# Reading a nanobody interface one variant at a time

The target is an HTH hxlR-type domain-containing protein from Alphaproteobacteria.

Target sequence: MEVSPALTDPTNPMHADCPGRDVFKLITGRWTLLILWSLKSGTLRFFQIRDQVEGVSERVLSSALKDLCRHGLISRHVEPSVPPKVSYSLTPCGAGLLDVMGQITGWIASELDTIEAAKRRYDES

Starting nanobody, numbered sequentially along the chain: QVQLVESGGGLVQAGGSLRLSCAASGFSIEFHISAWYRQAPGKEREWVAAIDGDNGDTKYADSVKGRFTISRDNAKNTVYLQMNSLKPEDTAVYYCYVDADGEYWGQGTQVTVSA

Backbone model:
Amino acid sequence: MEVSPALTDPTNPMHADCPGRDVFKLITGRWTLLILWSLKSGTLRFFQIRDQVEGVSERVLSSALKDLCRHGLISRHVEPSVPPKVSYSLTPCGAGLLDVMGQITGWIASELDTIEAAKRRYDES
Amino acid sequence: QVQLVESGGGLVQAGGSLRLSCAASGFSIEFHISAWYRQAPGKEREWVAAIDGDNGDTKYADSVKGRFTISRDNAKNTVYLQMNSLKPEDTAVYYCYVDADGEYWGQGTQVTVSA
């Protein structure tokens, strides 16, 4: 018999003070999935991420990478070259999130015809 | 539009000090590596100092260690180079550099150290 912690449930987003709401806000952001997917194959420089995530501005990408680093989903590496160079990679936590997001995209792929049909029916009524 | 604008160069006597500034616009320096380079007449451009805008970590070329200090002010989006105990050998055009979504360079500012 496991006794659950009484203080907060980080998995219940229906509560306004749920700590998980910040994570939920981050992972539902427009750029988060795309940034994580760009890093699936390995470590990338800022410009390489920017090139793969079409449409993102430098300012938006910088802010998003900072947030992802702050949440421990990616790591920022500074290599000791001259000049020093910065690169990014997924953490194990970030890779786990990418796997979960992959399940979401899989669901979308399996239901797309059904969803499109429902939309057509709605628009024709 | 990205722009790096250096200022603070000039003529100074040996043993003197100067403070260079590099104001960035069009991007934030906070998450990027900023650096200073210099090029003396007839020589190749050489690295002087670097600062990680995220955590403030610094690195210096041996020739300036202990005399120069790189710093930044994220709120003003500006990188600084405090140059103390200047020598005639420090005479050069000093360039600001930022490694962001591209490699960005300023136009340079002249520092001349007279004997």

All structures and binding outcomes here are computed predictions, not measurements.

## The CDR1 and CDR2 loops

What does F31Y+H32N do in CDR1?

Result: The variant scores far below the starting design. Originally, binder Phe31 packs against target Leu65, Lys66, Arg76 and Tyr88, while binder His32 touches target Phe46 and hydrogen-bonds to Glu58 and Ser62. The variant has no reliable pose, so neither swap can be singled out.

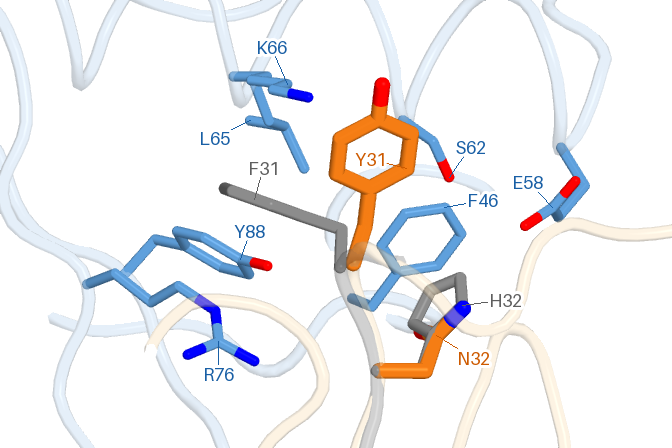
F31Y+H32N laid onto the earlier pose near target Phe46, Glu58 and Tyr88, with old side chains gray, new ones orange and target residues blue. Here and below, any dashes link polar atoms that lie close in one sampled model; the discussion ignores those that don't recur across predictions.

How does D54I fare in CDR2?

Result: Predicted affinity is lower. Binder Asp54 only grazes target Arg76, and the isoleucine variant cannot be placed reliably. An acid may suit this positive neighbourhood even without close contact.

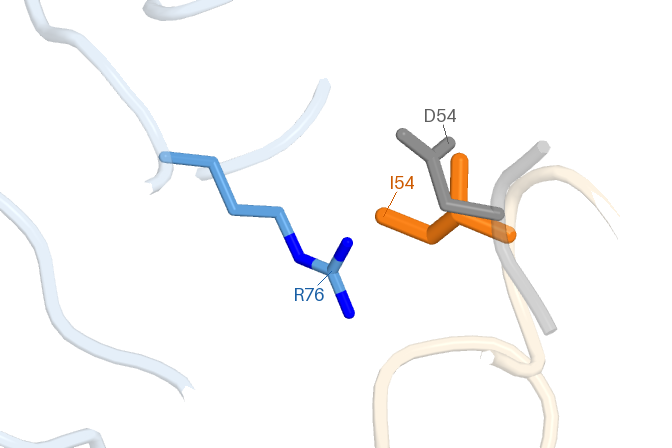
D54I beside target Arg76.

What follows from shortening two CDR1 side chains with E30D+I33V?

Result: The variant scores about level with the running best and is not kept. Binder Asp30 preserves the salt bridge to target Lys66, and binder Val33 packs on target Pro84 and Val86 as isoleucine does. Both swaps conserve their chemistry, which probably explains the tie.

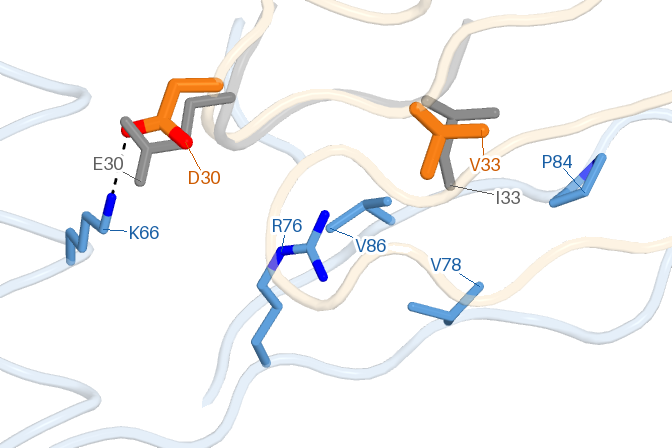
E30D+I33V near target Lys66, Pro84 and Val86.

## CDR3 and its neighbouring loops

What happens with S28Y+D52R+D99N, one swap in each CDR?

Result: Predicted affinity is far lower, with no dependable pose. In the running best, binder Ser28 brushes target Glu58, while binder Asp52 and Asp99 form salt bridges with target Arg76 and Arg45, respectively. Reversing one charge and removing the other plausibly hurts, though the bulky tyrosine may contribute.

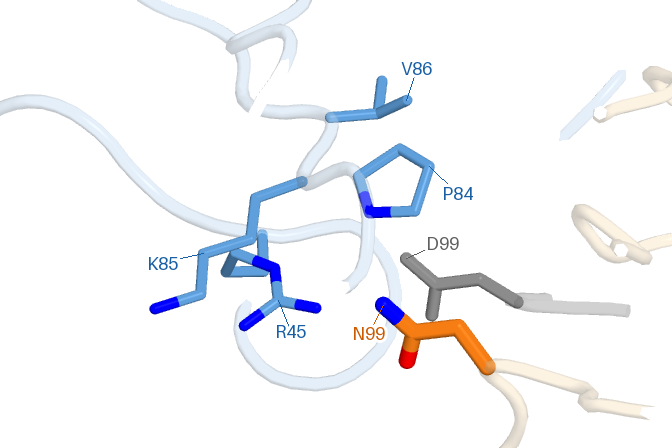
D99N near target Arg45 and Lys85.

How does F31Y+K59V+Y97I, also spanning all three CDRs, compare?

Result: It scores below the running best. Besides altering Phe31, it replaces binder Lys59, which skims target Pro80, and binder Tyr97, which rests on target Pro83. The new pose is too uncertain to show which change matters.

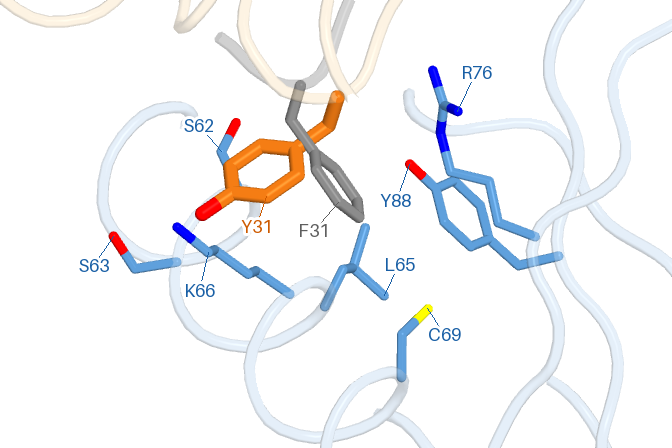
F31Y among target Leu65, Lys66, Arg76 and Tyr88.

What about E30D+G102R, in CDR1 and CDR3?

Result: This variant is predicted to bind more tightly and becomes the running best. Binder position 30 keeps its salt bridge to target Lys66, and neither glycine nor arginine at 102 makes a consistent target contact. These contacts do not explain the gain.

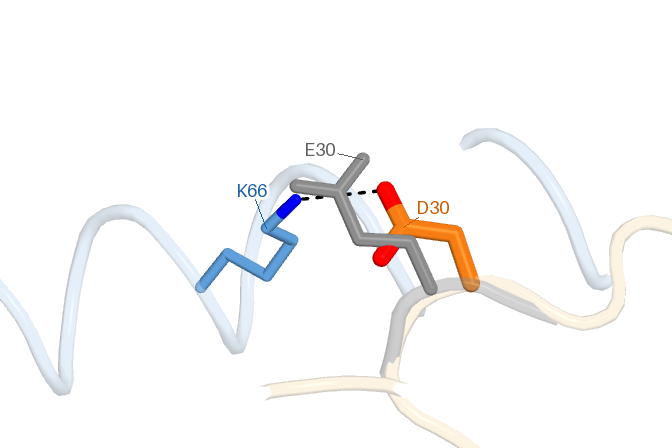
E30D beside target Lys66.

Where does D30W+D101T, in the same two loops, leave the design?

Result: It scores far below the running best and lacks a reliable pose. Binder Asp30 pairs with target Lys66, and binder Asp101 with target Arg50 while also touching Phe46 and Glu58. Neither replacement can form a salt bridge, but their effects cannot be separated from each other or from tryptophan's bulk.

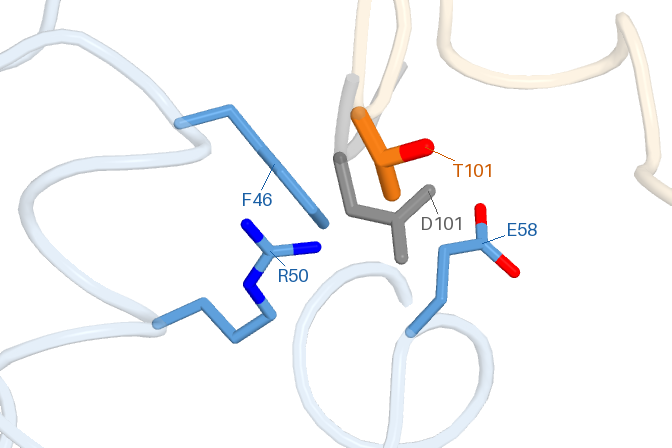
D101T near target Phe46, Arg50 and Glu58.

What does the CDR2 swap D54I do on this background?

Result: Predicted affinity is again lower. Here binder Asp54 forms a salt bridge with target Arg76, whereas isoleucine merely packs against it. Nonpolar contact appears to be a poor substitute for charge pairing.

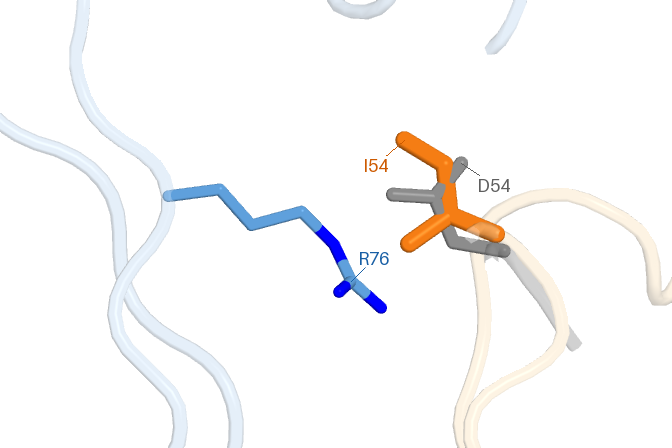
D54I against target Arg76.

What if D101G removes a CDR3 side chain altogether?

Result: The variant scores above the running best and replaces it. Binder position 101 gives up its contacts with target Phe46, Arg50 and Glu58, and only grazes Arg45. Elsewhere, binder Asp99 gains a backbone hydrogen bond to target Arg45 and a salt bridge to Lys85, and binder Ala35 meets target Pro83. Binder His32 loses its bond to target Glu58, and binder Ala50 leaves target Pro84.

Glycine may let the loop settle differently, and it removes an acid from beside target Glu58. Evidently the Arg50 salt bridge is dispensable in the model.

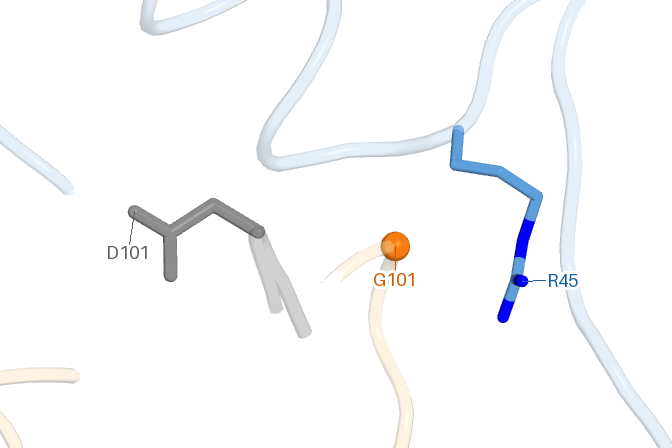
D101G near target Arg45, with the old binder laid onto the new pose.

## Side chains of CDR1 and CDR2

How does CDR1 respond to F27D+F31H?

Result: The variant is predicted to bind far more weakly. Binder Phe27 lightly touches target Glu58, and aspartate puts a like charge there. Binder His31 keeps the backbone hydrogen bond to target Arg76, touches Ser62 and Lys66, and hydrogen-bonds to Tyr88, but loses phenylalanine's packing on Leu65, Arg76 and Tyr88. Binder Ala100 also loses its backbone bond to target Phe46. Repulsion and poorer nonpolar packing could both contribute.

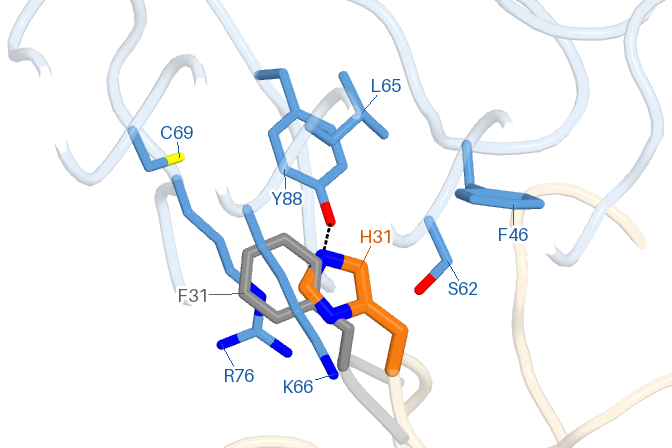
F31H among target Ser62, Leu65, Lys66 and Tyr88.

What comes of D30S+D52I+D54Y, across CDR1 and CDR2?

Result: It scores far below the running best, and no trustworthy pose emerges. The swaps remove binder Asp30, partner of target Lys66, and binder Asp52 and Asp54, both partners of target Arg76. Leaving this positive patch without its acids is a likely cause.

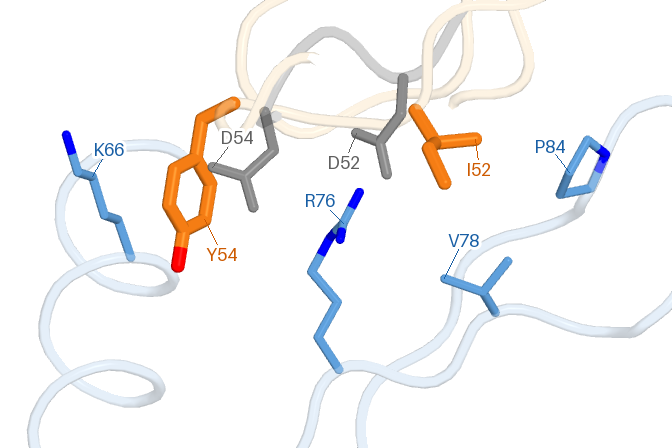
D52I+D54Y near target Arg76 and Val78.

Does the isomeric swap I33L matter in CDR1?

Result: Predicted affinity is far lower. Binder Ile33 sits against target Pro84 and Val86, while the leucine variant has no convincing pose. Leucine is the same size but branches farther from the backbone, so shape seems to matter here.

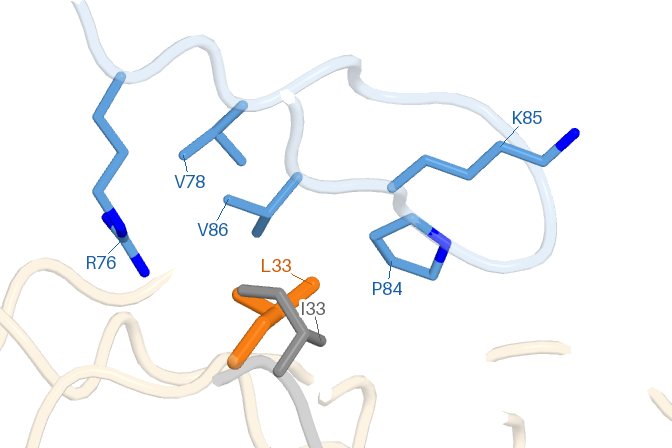
I33L near target Pro84 and Val86.

And I33F at the same position?

Result: This too scores far below the running best. Binder Phe33 retains target Pro84 and Val86 and also reaches Val78. However, binder Asp54 loses its salt bridge to target Arg76, and binder Ala100 its backbone bond to target Phe46. The ring may displace the binder. Given valine's earlier tie, the site seems to prefer compact, beta-branched residues.

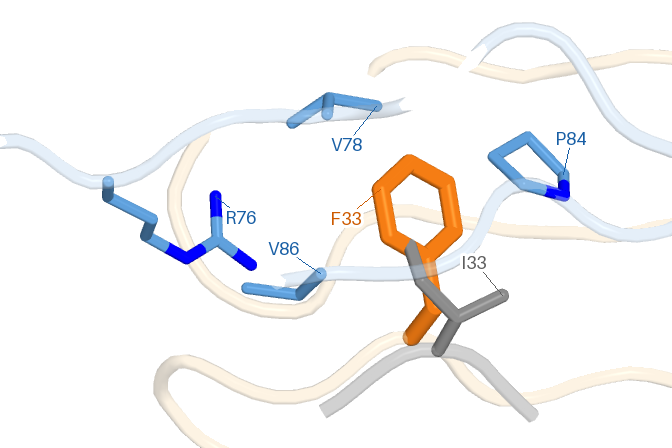
I33F against target Val78, Pro84 and Val86.

What is the effect of F31Y+H32R in CDR1?

Result: The variant is predicted to bind far more weakly and cannot be positioned with confidence. In the running best, binder Phe31 nestles by target Leu65 and Tyr88, and binder His32 leans on target Phe46. Tyrosine's hydroxyl or arginine's length may not fit. Every variant containing F31Y fares poorly, but none tests it alone.

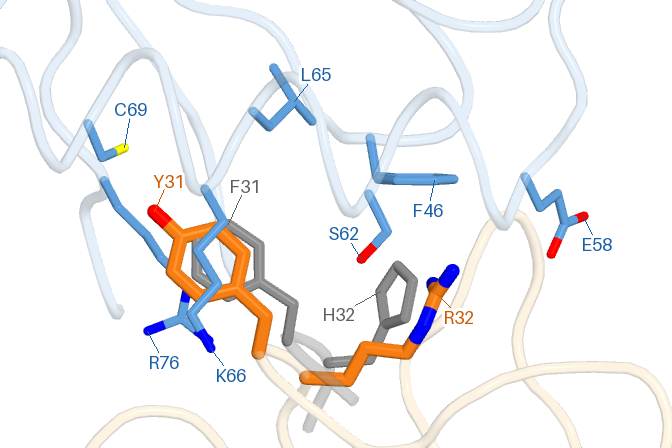
F31Y+H32R near target Phe46, Leu65 and Arg76.

## Where CDR1 and CDR3 meet the target

How does G26A+D99E+A100D, in CDR1 and CDR3, perform?

Result: Predicted affinity is higher, and this becomes the running best. Binder position 26 still only brushes target Glu58. Binder Glu99 keeps the salt bridge to target Arg45 but loses the backbone bond to it and the bridge to Lys85. Binder Asp100, like alanine, packs on target Phe46 and Phe47 and bonds to their backbones.

Elsewhere, binder Ser28 and His32 gain hydrogen bonds to target Glu58, while binder Tyr104 leaves target Phe47. The new bonds may explain the improvement, though no single swap can be credited.

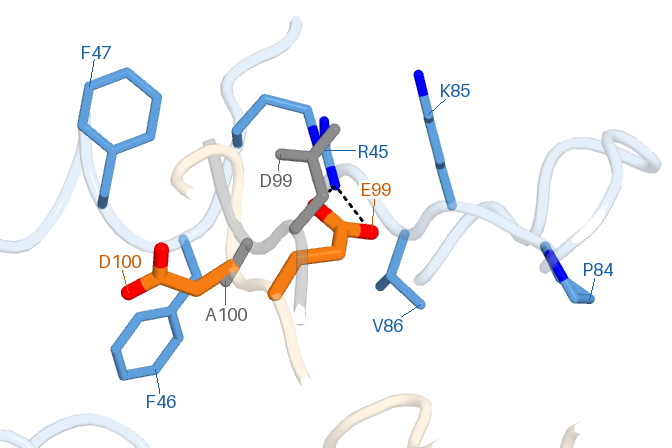
D99E+A100D near target Arg45, Phe46 and Phe47.

What does D54A+D100V do in CDR2 and CDR3?

Result: It scores below the running best. Binder Ala54 loses the salt bridge to target Arg76 and scarcely reaches it. Binder Val100 still packs on target Phe46 and Phe47 but keeps the backbone bond only to Phe47. Binder Ser28 and His32 lose their bonds to target Glu58. New packing, by binder Phe27 on target Glu58 and binder Glu99 on target Lys85, apparently does not compensate.

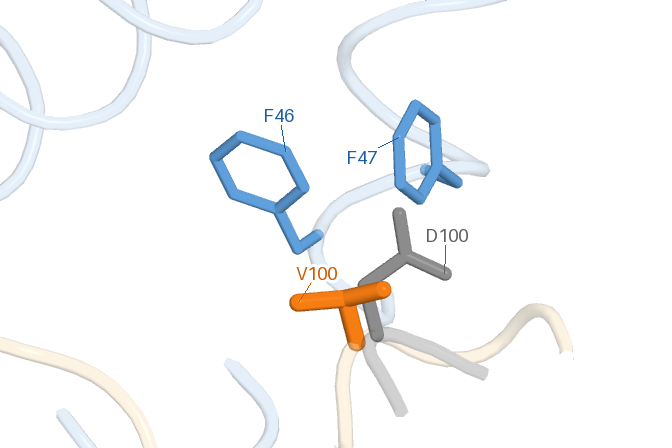
D100V against target Phe46 and Phe47.

How does S28T+H32F+R102G, in CDR1 and CDR3, turn out?

Result: Predicted affinity is far lower. Binder Thr28 loses steady contact, and binder Phe32 packs on target Phe46 and Ser62, so neither bonds to target Glu58 as its predecessor does. Binder Arg102 by now packs on target Phe47 and pairs with Asp51, whereas glycine only grazes Phe47. Binder Asp100 also ends up near the like-charged target Glu58, and contacts with target Ser81 and Pro83 are lost. The damage may be shared among the swaps.

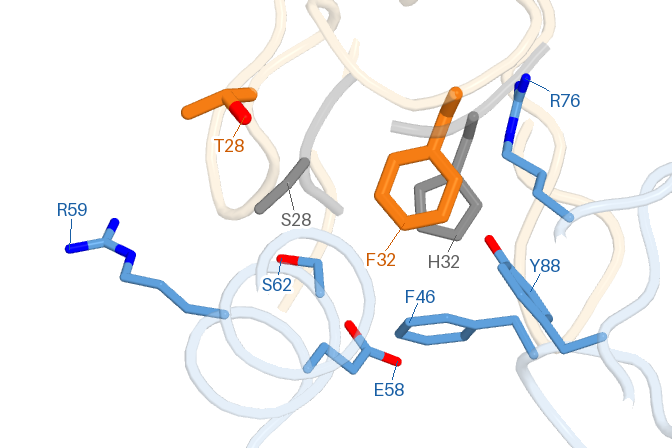
S28T+H32F near target Phe46, Glu58 and Ser62.

## What this target wants

The overall best carries G26A+E30D+D99E+A100D+D101G+G102R. It has a confidently modelled interface and is predicted to bind far more tightly than the start.

Final nanobody: QVQLVESGGGLVQAGGSLRLSCAASAFSIDFHISAWYRQAPGKEREWVAAIDGDNGDTKYADSVKGRFTISRDNAKNTVYLQMNSLKPEDTAVYYCYVEDGREYWGQGTQVTVSA

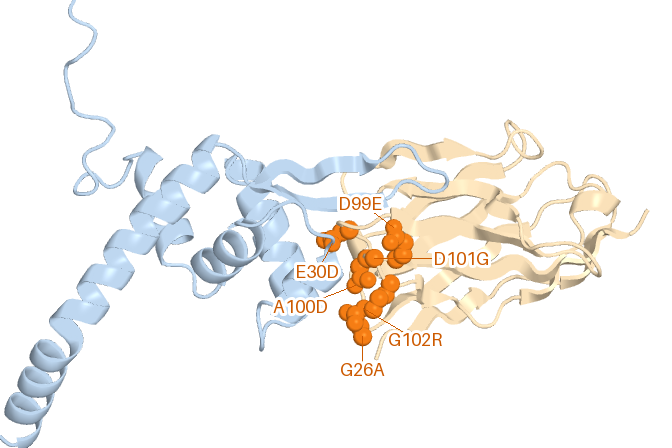
The final complex, with the target pale blue, the binder pale orange and side chains that differ from the start as orange spheres.

The predictions favor a nonpolar centre. Binder Phe31 sits against target Leu65 and Tyr88, and a compact beta-branched residue at 33 meets target Pro84 and Val86. Binder Ala35, Tyr37 and Trp47 cover target Pro83.

Around that centre, they favor acids at binder 52 and 54 for target Arg76 and at 99 for target Arg45, with hydrogen-bond donors at 28 and 32 for target Glu58. An acid at 30 pairs with target Lys66 in earlier models, although that bridge is not among the final contacts. In CDR3, they favor backbone bonding from position 100 to target Phe46 and Phe47, glycine at 101, and an arginine at 102 that can reach target Asp51.

The clearest things to avoid are leucine or phenylalanine at binder 33 and isoleucine at 54. Variants with several swaps also caution against replacing binder Phe31 or His32, stripping the acids that face target Arg76, or placing negative charge beside target Glu58.